The binder covers an exposed strand of a bacterial alkaline-shock protein, along with the face of the helix beside it. Nothing here is measured in a lab: the structures and the effect of each edit are computed predictions.

Target sequence: MEVEEMKPEAASRLKISEDVIIAISKLAALDVKGVAKLGGEVGKMSKLRKNGPIKISMMGDVAAIDMKIVVKSGEKACNIAQEVQTVVKENVQNMTGVPVARVNVTVSGVVFE

Starting minibinder, 66 residues: SEEILPEEMTLYWDEKNQQWYVRASPEMAEILKREEDLVFRRRRDEEGRPFYIAWPPGEPEPDVEQ

Computed backbone of the complex, before any changes:
Amino acid sequence: MEVEEMKPEAASRLKISEDVIIAISKLAALDVKGVAKLGGEVGKMSKLRKNGPIKISMMGDVAAIDMKIVVKSGEKACNIAQEVQTVVKENVQNMTGVPVARVNVTVSGVVFE
Amino acid sequence: SEEILPEEMTLYWDEKNQQWYVRASPEMAEILKREEDLVFRRRRDEEGRPFYIAWPPGEPEPDVEQ
């Protein structure tokens, strides 16, 4: 296993850090029991809409994450969202070193089985 | 299987109280009341439309942000 010493440059770091934070957040959320998929708004009203189900906001060097998920029936939606909130914050901070002030999780749908 | 709830709920993190809370439409709040053990408080947005704030029993009422 190699050492994880990724220090992107200032301008590239901002872009790379957001893409990396999004990727980590997605994988962390999908690994939570009861998450069926990421939910998302597809902005058909504007073709310039580039944000998927995960939005990163930078407040200086601190990240705030907003994301949408679709949950499976059979578990409480609040418990799933709470676990996503925790796991996403922990994984982003641990893997990137970027402090995360908050993770807000919107449950946009339920899949019944 | 089909998605039956187009209405959203959002789990926020309240930094002051170090606790999550939920903001939900009235329709989603009715579902949550049947499925979750939470405290509910009815609020109105700037346009007078109702919504609910919900949080775990025994915790302080959240400091809801705009």
């Amino acid at each position: 296993m190699e050492v994880e010493e990724m220090k992107p440059e200032a301008a590239s770091r901002l872009k790379i850090s957001e893409d990396v934070i999004i990727a980590i957040s997605k994988l962390a959320a999908l690994d939570v029991k009861g998450v069926a998929k990421l939910g998302g708004e597809v902005g058909k009203m504007s073709k310039l809409r580039k944000n998927g189900p995960i939005k990163i906001s930078m407040m200086g060097d601190v990240a705030a994450i907003d994301m949408k998920i679709v949950v499976k029936s059979g578990e409480k939606a609040c418990n799933i969202a709470q676990e996503v909130q925790t796991v996403v914050k922990e994984n982003v901070q641990n893997m990137t070193g970027v402090p995360v002030a908050r993770v807000n999780v919107t449950v946009s749908g339920v899949v019944f089985e | 299987s089909e998605e039956i709830l187009p209405e959203e709920m959002t789990l926020y993190w309240d930094e002051k109280n170090q606790q999550w809370y939920v903001r939900a439409s009235p329709e989603m709040a009715e579902i949550l009341k049947r499925e979750e053990d939470l405290v509910f408080r009815r609020r109105r947005d700037e346009e007078g439309r109702p919504f609910y704030i919900a949080w775990p029993p025994g915790e302080p009422e959240p400091d809801v942000e705009q």

The binder's second strand, E8 to W13, runs along target residues R102 to S108, with M9 and L11 forming backbone hydrogen bonds to target V107 and V105. The side chains of binder M9, L11, W13 and W20 meet the target helix between C78 and Q85. The binder's N-terminus lies by target F112 and E113.

Each mutant carries one binder edit and is compared with the baseline, the best design so far.

## Mutant 1: I53V

I53V, in the fifth strand, leaves predicted binding essentially unchanged. Neither residue makes a steady contact with the target, so the lost methyl group probably matters little to the interface. I53 stays.

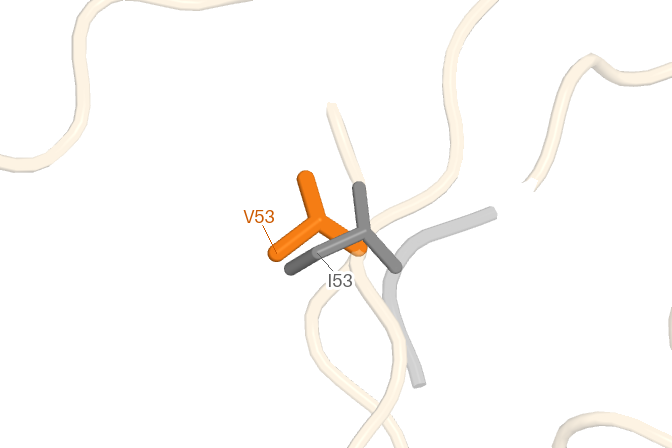
Close-up of I53V, with the old side chain gray and the new one orange; target residues, blue in close-ups, are too distant to appear. These views use one predicted model apiece and draw its polar contacts as dashes; the discussion ignores those that don't recur across predictions.

## Mutant 2: S1T

With S1T at the N-terminus, predicted affinity holds level. Serine hydrogen-bonds to the backbone of target F112 and rests against E113. Threonine bonds to F112 through its own backbone and loses the E113 contact, while binder E3 gains a backbone hydrogen bond with target V110. The changes seem to cancel, and S1 is retained.

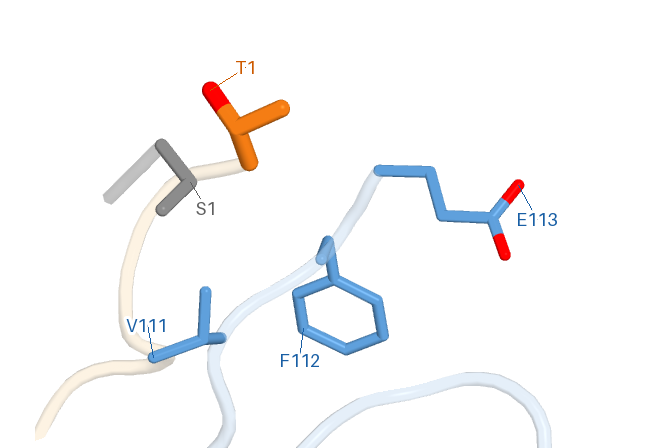
S1T beside target V111, F112 and E113.

## Mutant 3: T10Q

Predicted affinity falls sharply with T10Q, in the second strand. Threonine both touches and hydrogen-bonds to target T106, whereas the mutant cannot be placed reliably on the target. A short, β-branched residue favors strand geometry, and the longer, more flexible glutamine may give up that support along with the hydrogen bond. The edit is dropped.

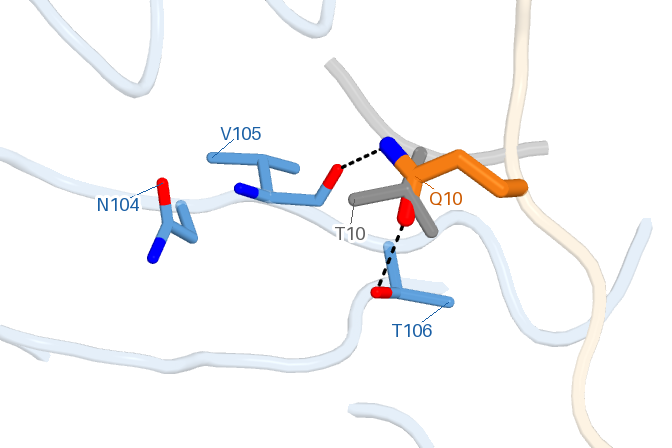
T10Q opposite target N104, V105 and T106.

## Mutant 4: L38H

The loop edit L38H greatly reduces predicted binding. Leucine has no steady target contact, and the mutant's position on the target is uncertain, so contacts do not explain the loss. A polar ring might disturb the binder's own hydrophobic packing. L38 stays.

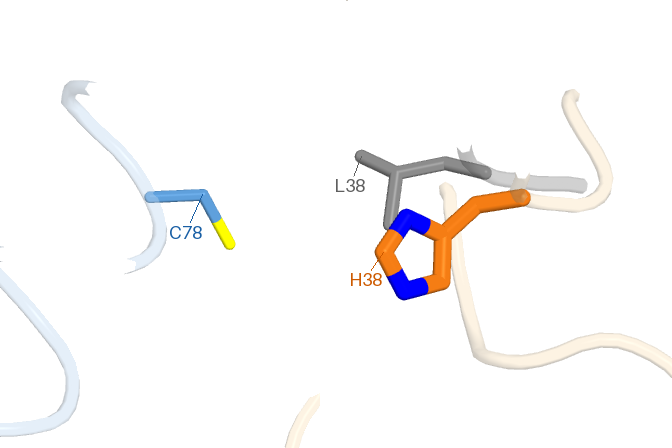
L38H with target C78.

## Mutant 5: M28F

M28F, in the first helix, increases predicted affinity. Methionine makes no lasting contact, but phenylalanine reaches A77 at the start of the target helix. A rigid ring against this small nonpolar side chain apparently outweighs the loss of contact between binder E36 and target K76. F28 enters the baseline.

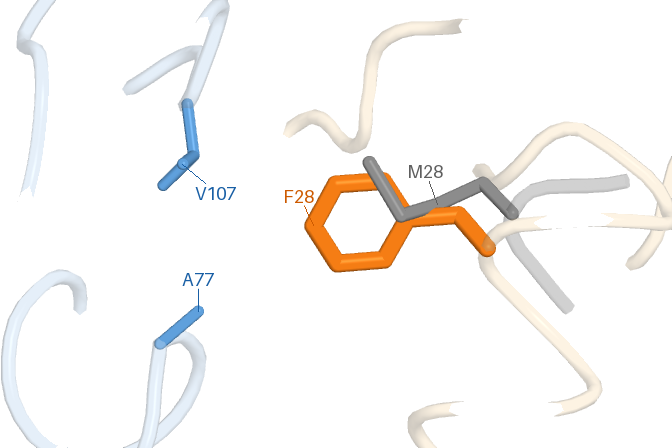
M28F near target A77 and V107.

## Mutant 6: P6I

Predicted affinity rises with P6I, in the loop before the second strand. Where proline has no steady contact, isoleucine lies along target V107, S108, G109 and V110 and forms a backbone hydrogen bond with S108. Binder E3 also gains contact with target V111. Removing the proline ring frees a backbone NH and relaxes the chain, which plausibly lets the strand pairing extend. I6 is carried forward.

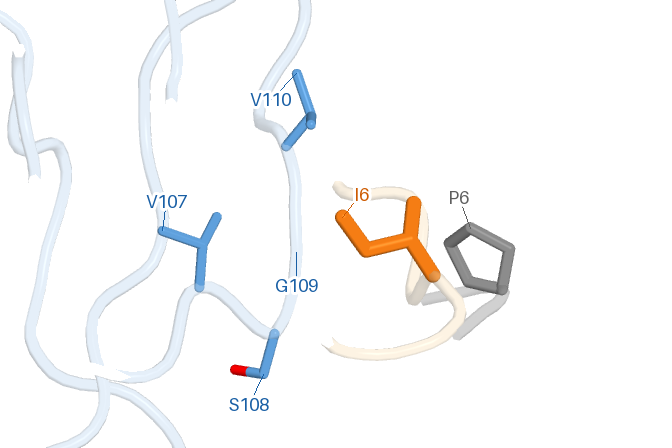
P6I along target V107, S108, G109 and V110.

## Mutant 7: L32V

L32V shortens a side chain in the first helix, and predicted affinity decreases. Leucine grazes target C78, and valine loses even that. So light a contact may not be the whole cause, since valine is also less suited to helices. The baseline keeps L32.

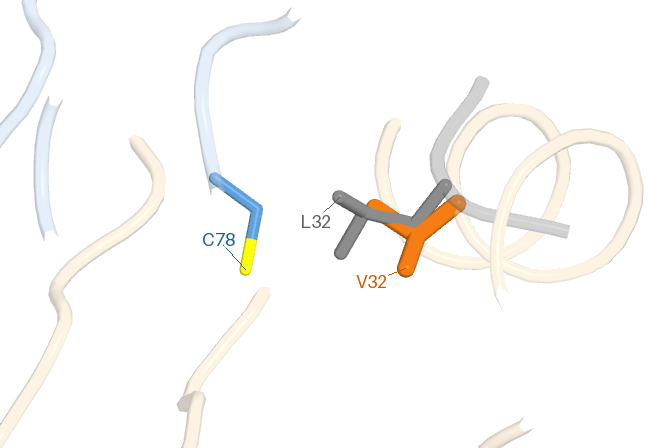
L32V near target C78.

## Mutant 8: E7D

Predicted binding is about the same after the loop edit E7D. Glutamate has no steady partner on the target in this baseline, and aspartate only brushes target V107. The charge is preserved and little else changes at the interface. E7 remains.

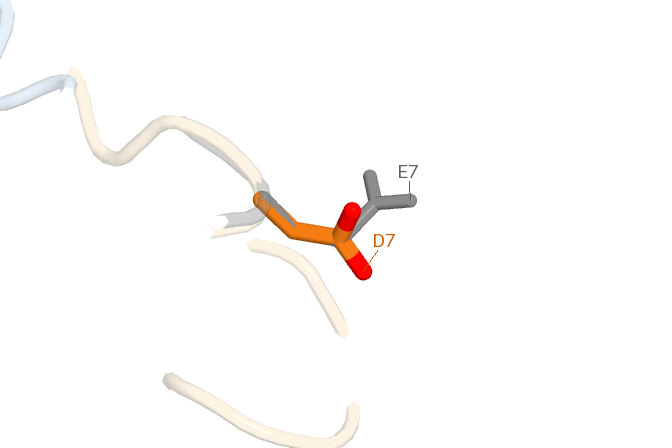
E7D, with no target residue close enough to draw.

## Mutant 9: M9Q

M9Q, in the second strand, brings a large decrease in predicted affinity. Methionine sits against target C78 and V107, bridging helix and strand, while its backbone pairs with V107. No dependable bound arrangement emerges for the mutant. Glutamine is similar in length, so the likely problem is a polar amide in a nonpolar site. M9 stays.

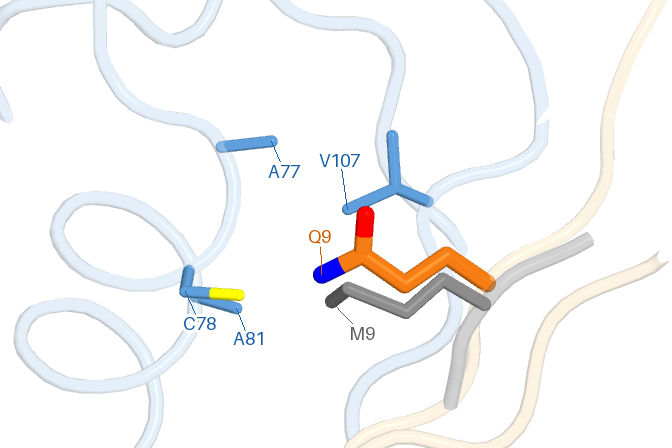
M9Q among target A77, C78, A81 and V107.

## Mutant 10: E36Y

Predicted binding is improved by E36Y, in the loop after the first helix. Glutamate touches only target C78. Tyrosine spreads across target K76, C78 and N79 and hydrogen-bonds to both the backbone and side chain of N79. A broad ring with a polar tip seems well matched to this partly polar end of the helix. Y36 joins the baseline.

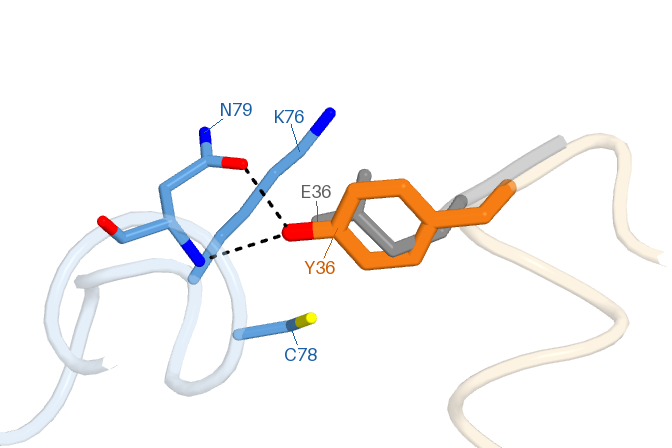
E36Y beside target K76, C78 and N79.

## Mutant 11: E7L

E7L makes this loop position hydrophobic, and predicted affinity falls. Glutamate has no steady contact, and leucine merely skims target V107 to G109. Meanwhile, binder I6 loses its backbone hydrogen bond and packing with target S108, and binder E3 leaves target V70. Since aspartate is tolerated, an acidic residue here may help keep the loop aligned. The edit is discarded.

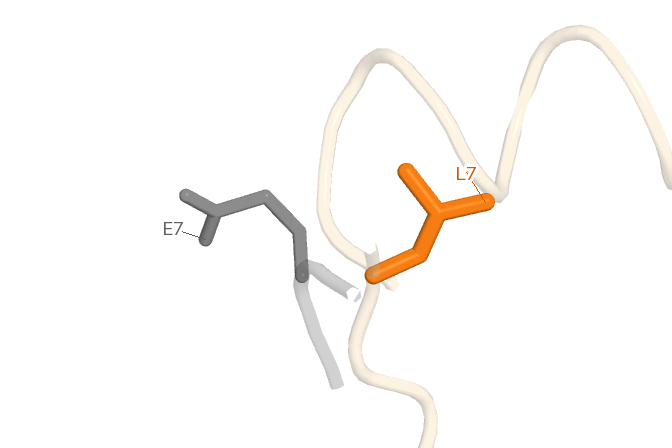
E7L, with no target residue near enough to appear.

## Mutant 12: W20N

W20N, in the third strand, reduces predicted binding. Tryptophan covers target C78 and Q82 and hydrogen-bonds to Q82, while asparagine offers only a hydrogen bond to target Q85. Binder L11 and W13 also lose their packing against Q85, suggesting that the large ring helps position its neighbors. W20 is retained.

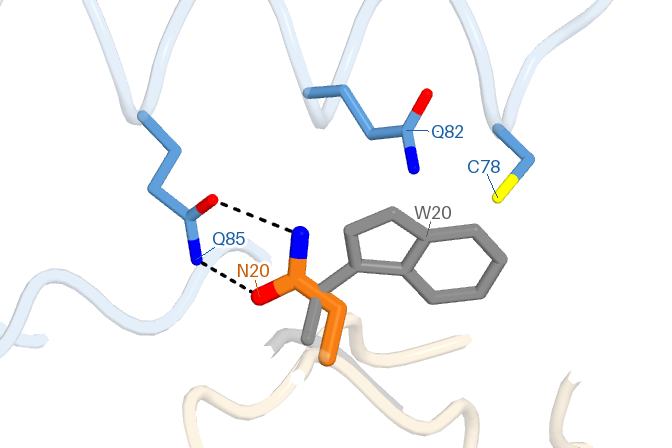
W20N facing target C78, Q82 and Q85.

## Mutant 13: L11I

With L11I in the second strand, predicted affinity falls steeply. Leucine contacts target A81, Q82 and Q85. Isoleucine keeps the backbone bond to target V105 but reaches only A81 on the helix, and a new contact between binder M9 and target A77 does not compensate. The two residues are isomers, so shape is the likely cause: leucine branches farther out, where it can meet more of the helix. L11 stays.

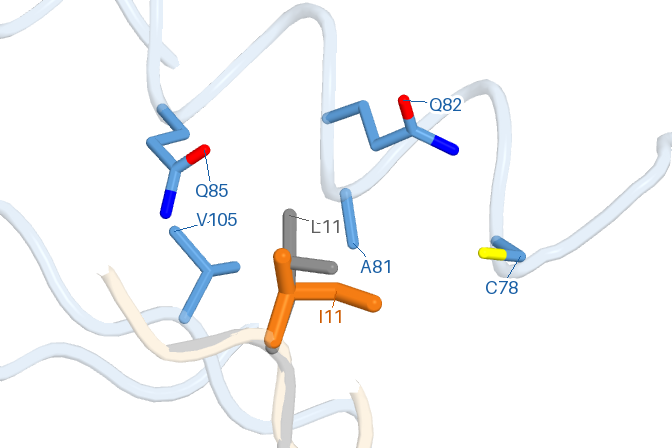
L11I with target C78, A81, Q82, Q85 and V105.

## Mutant 14: E3D

Predicted affinity decreases with E3D, in the first strand. Glutamate forms a salt bridge with target K37 and lies against target V70 and V111. Aspartate keeps the salt bridge but loses both valine contacts, suggesting that glutamate's extra methylene provides useful packing. The edit is not kept.

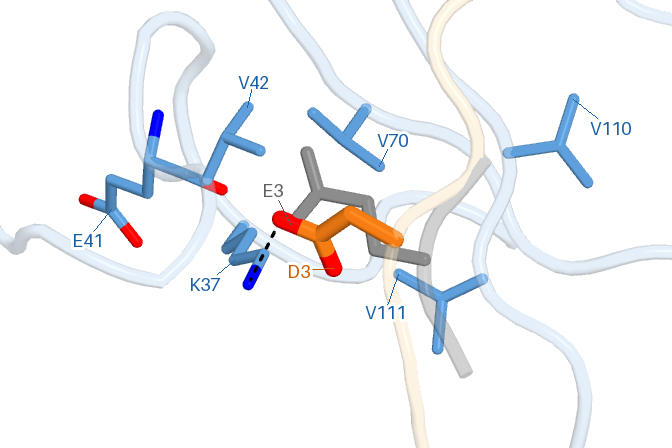
E3D with nearby target residues, including K37, V70 and V111.

## Mutant 15: Y12M

Y12M, in the second strand, has no clear effect on predicted affinity. Both side chains rest on target N104, and the methionine backbone adds a hydrogen bond to target Q85. The aromatic ring appears dispensable, but without a gain the baseline keeps Y12.

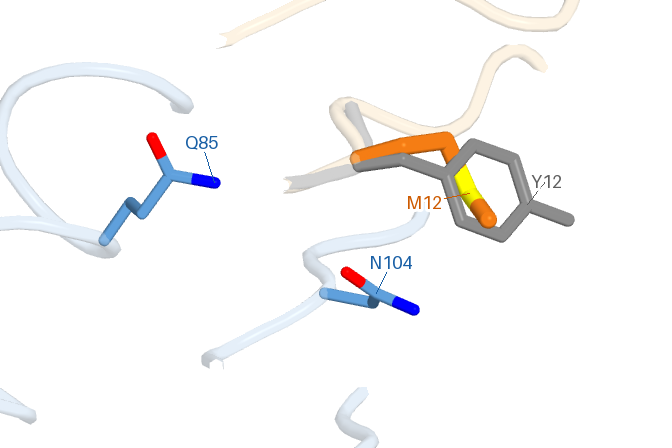
Y12M near target Q85 and N104.

## Mutant 16: E3H

E3H removes a negative charge from the first strand, and predicted binding is greatly reduced. Histidine loses the salt bridge to target K37 and the packing on V70 and V111, leaving only glancing contact with V110 and V111. Binder I6 also loses its backbone bond to target S108 and its packing on S108 and G109. The milder loss with aspartate suggests that charge and reach both matter. E3 remains.

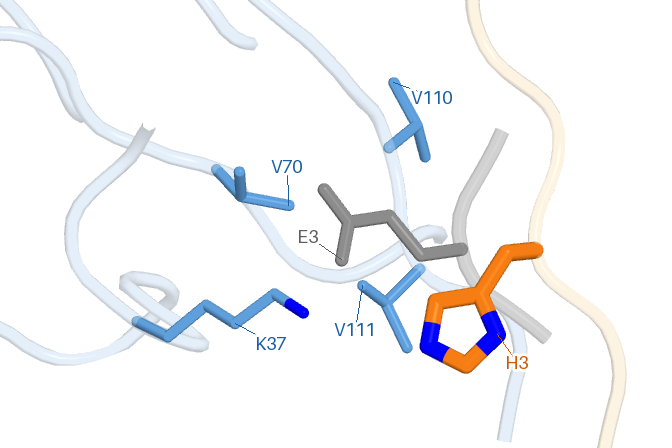
E3H with target K37, V70, V110 and V111.

## Mutant 17: L5P

After the loop edit L5P, predicted binding is effectively unchanged. Either residue makes only faint contact with target S108 and G109, and the loop seems to accommodate proline at this position. L5 stays.

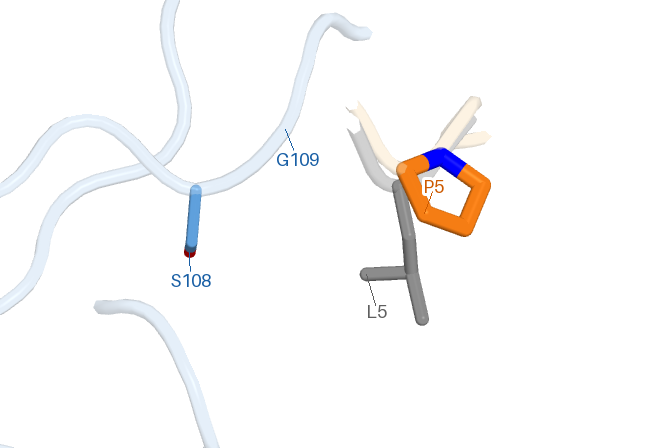
L5P beside target S108 and G109.

## Mutant 18: E8F

E8F, at the start of the second strand, increases predicted affinity. Glutamate forms a salt bridge with target K68 and touches T106 and S108. Phenylalanine instead lies on target G109 and V110 and makes a backbone hydrogen bond with V107.

Binder E7 takes over the former contacts of E8, salt bridge included, while binder I6 loses packing on target S108 and G109, and binder E3 on target V70. The gain probably comes from this rearrangement, which adds aromatic packing and strand pairing while preserving a charge pair. F8 is adopted.

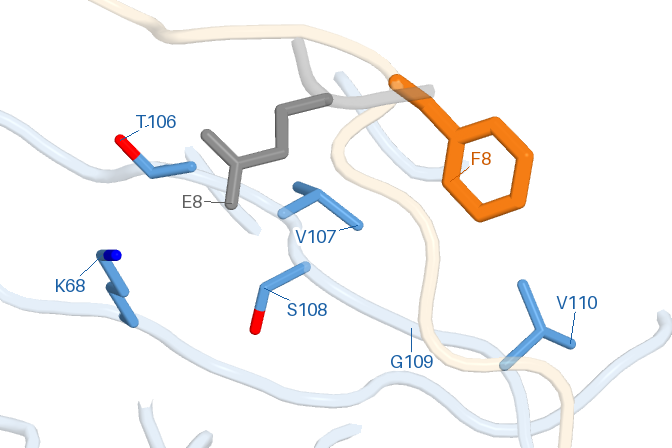
E8F with target K68 and T106 through V110.

## The resulting design

The best design combines P6I, E8F, M28F and E36Y, and its predicted affinity is far higher than at the start. Its interface is modelled with confidence.

Final sequence: SEEILIEFMTLYWDEKNQQWYVRASPEFAEILKREYDLVFRRRRDEEGRPFYIAWPPGEPEPDVEQ

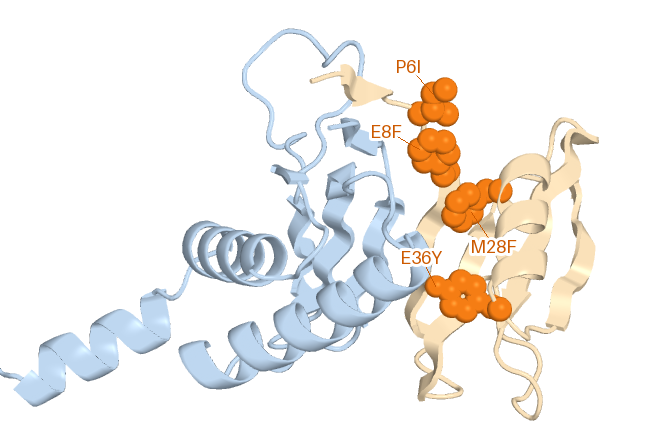
The whole final complex, with the target pale blue, the binder pale orange and side chains that differ from the start as orange spheres.

## What the predictions favor

The predictions favor a binder whose backbone pairs along the target strand from V105 out to F112. At the center, they call for nonpolar methionine at binder position 9, threonine at 10 opposite target T106, and leucine at 11 with a large aromatic at 20 against the target helix.

Toward the binder's N-terminus, isoleucine is preferred to proline at 6, and phenylalanine suits 8. Glutamates at 3 and 7 pair with target K37 and K68. Near the start of the target helix, tyrosine at binder 36 supplies packing and hydrogen bonds to target N79. Phenylalanine is favored at 28, although its contact with target A77 does not persist in the final model.

Binder positions 1, 5, 12 and 53 tolerate the edits tried. The changes to avoid are polar replacements at 9, 20 and 38, glutamine at 10, β-branched substitutes for leucine at 11 and 32, leucine at 7, and a shorter or uncharged side chain at 3.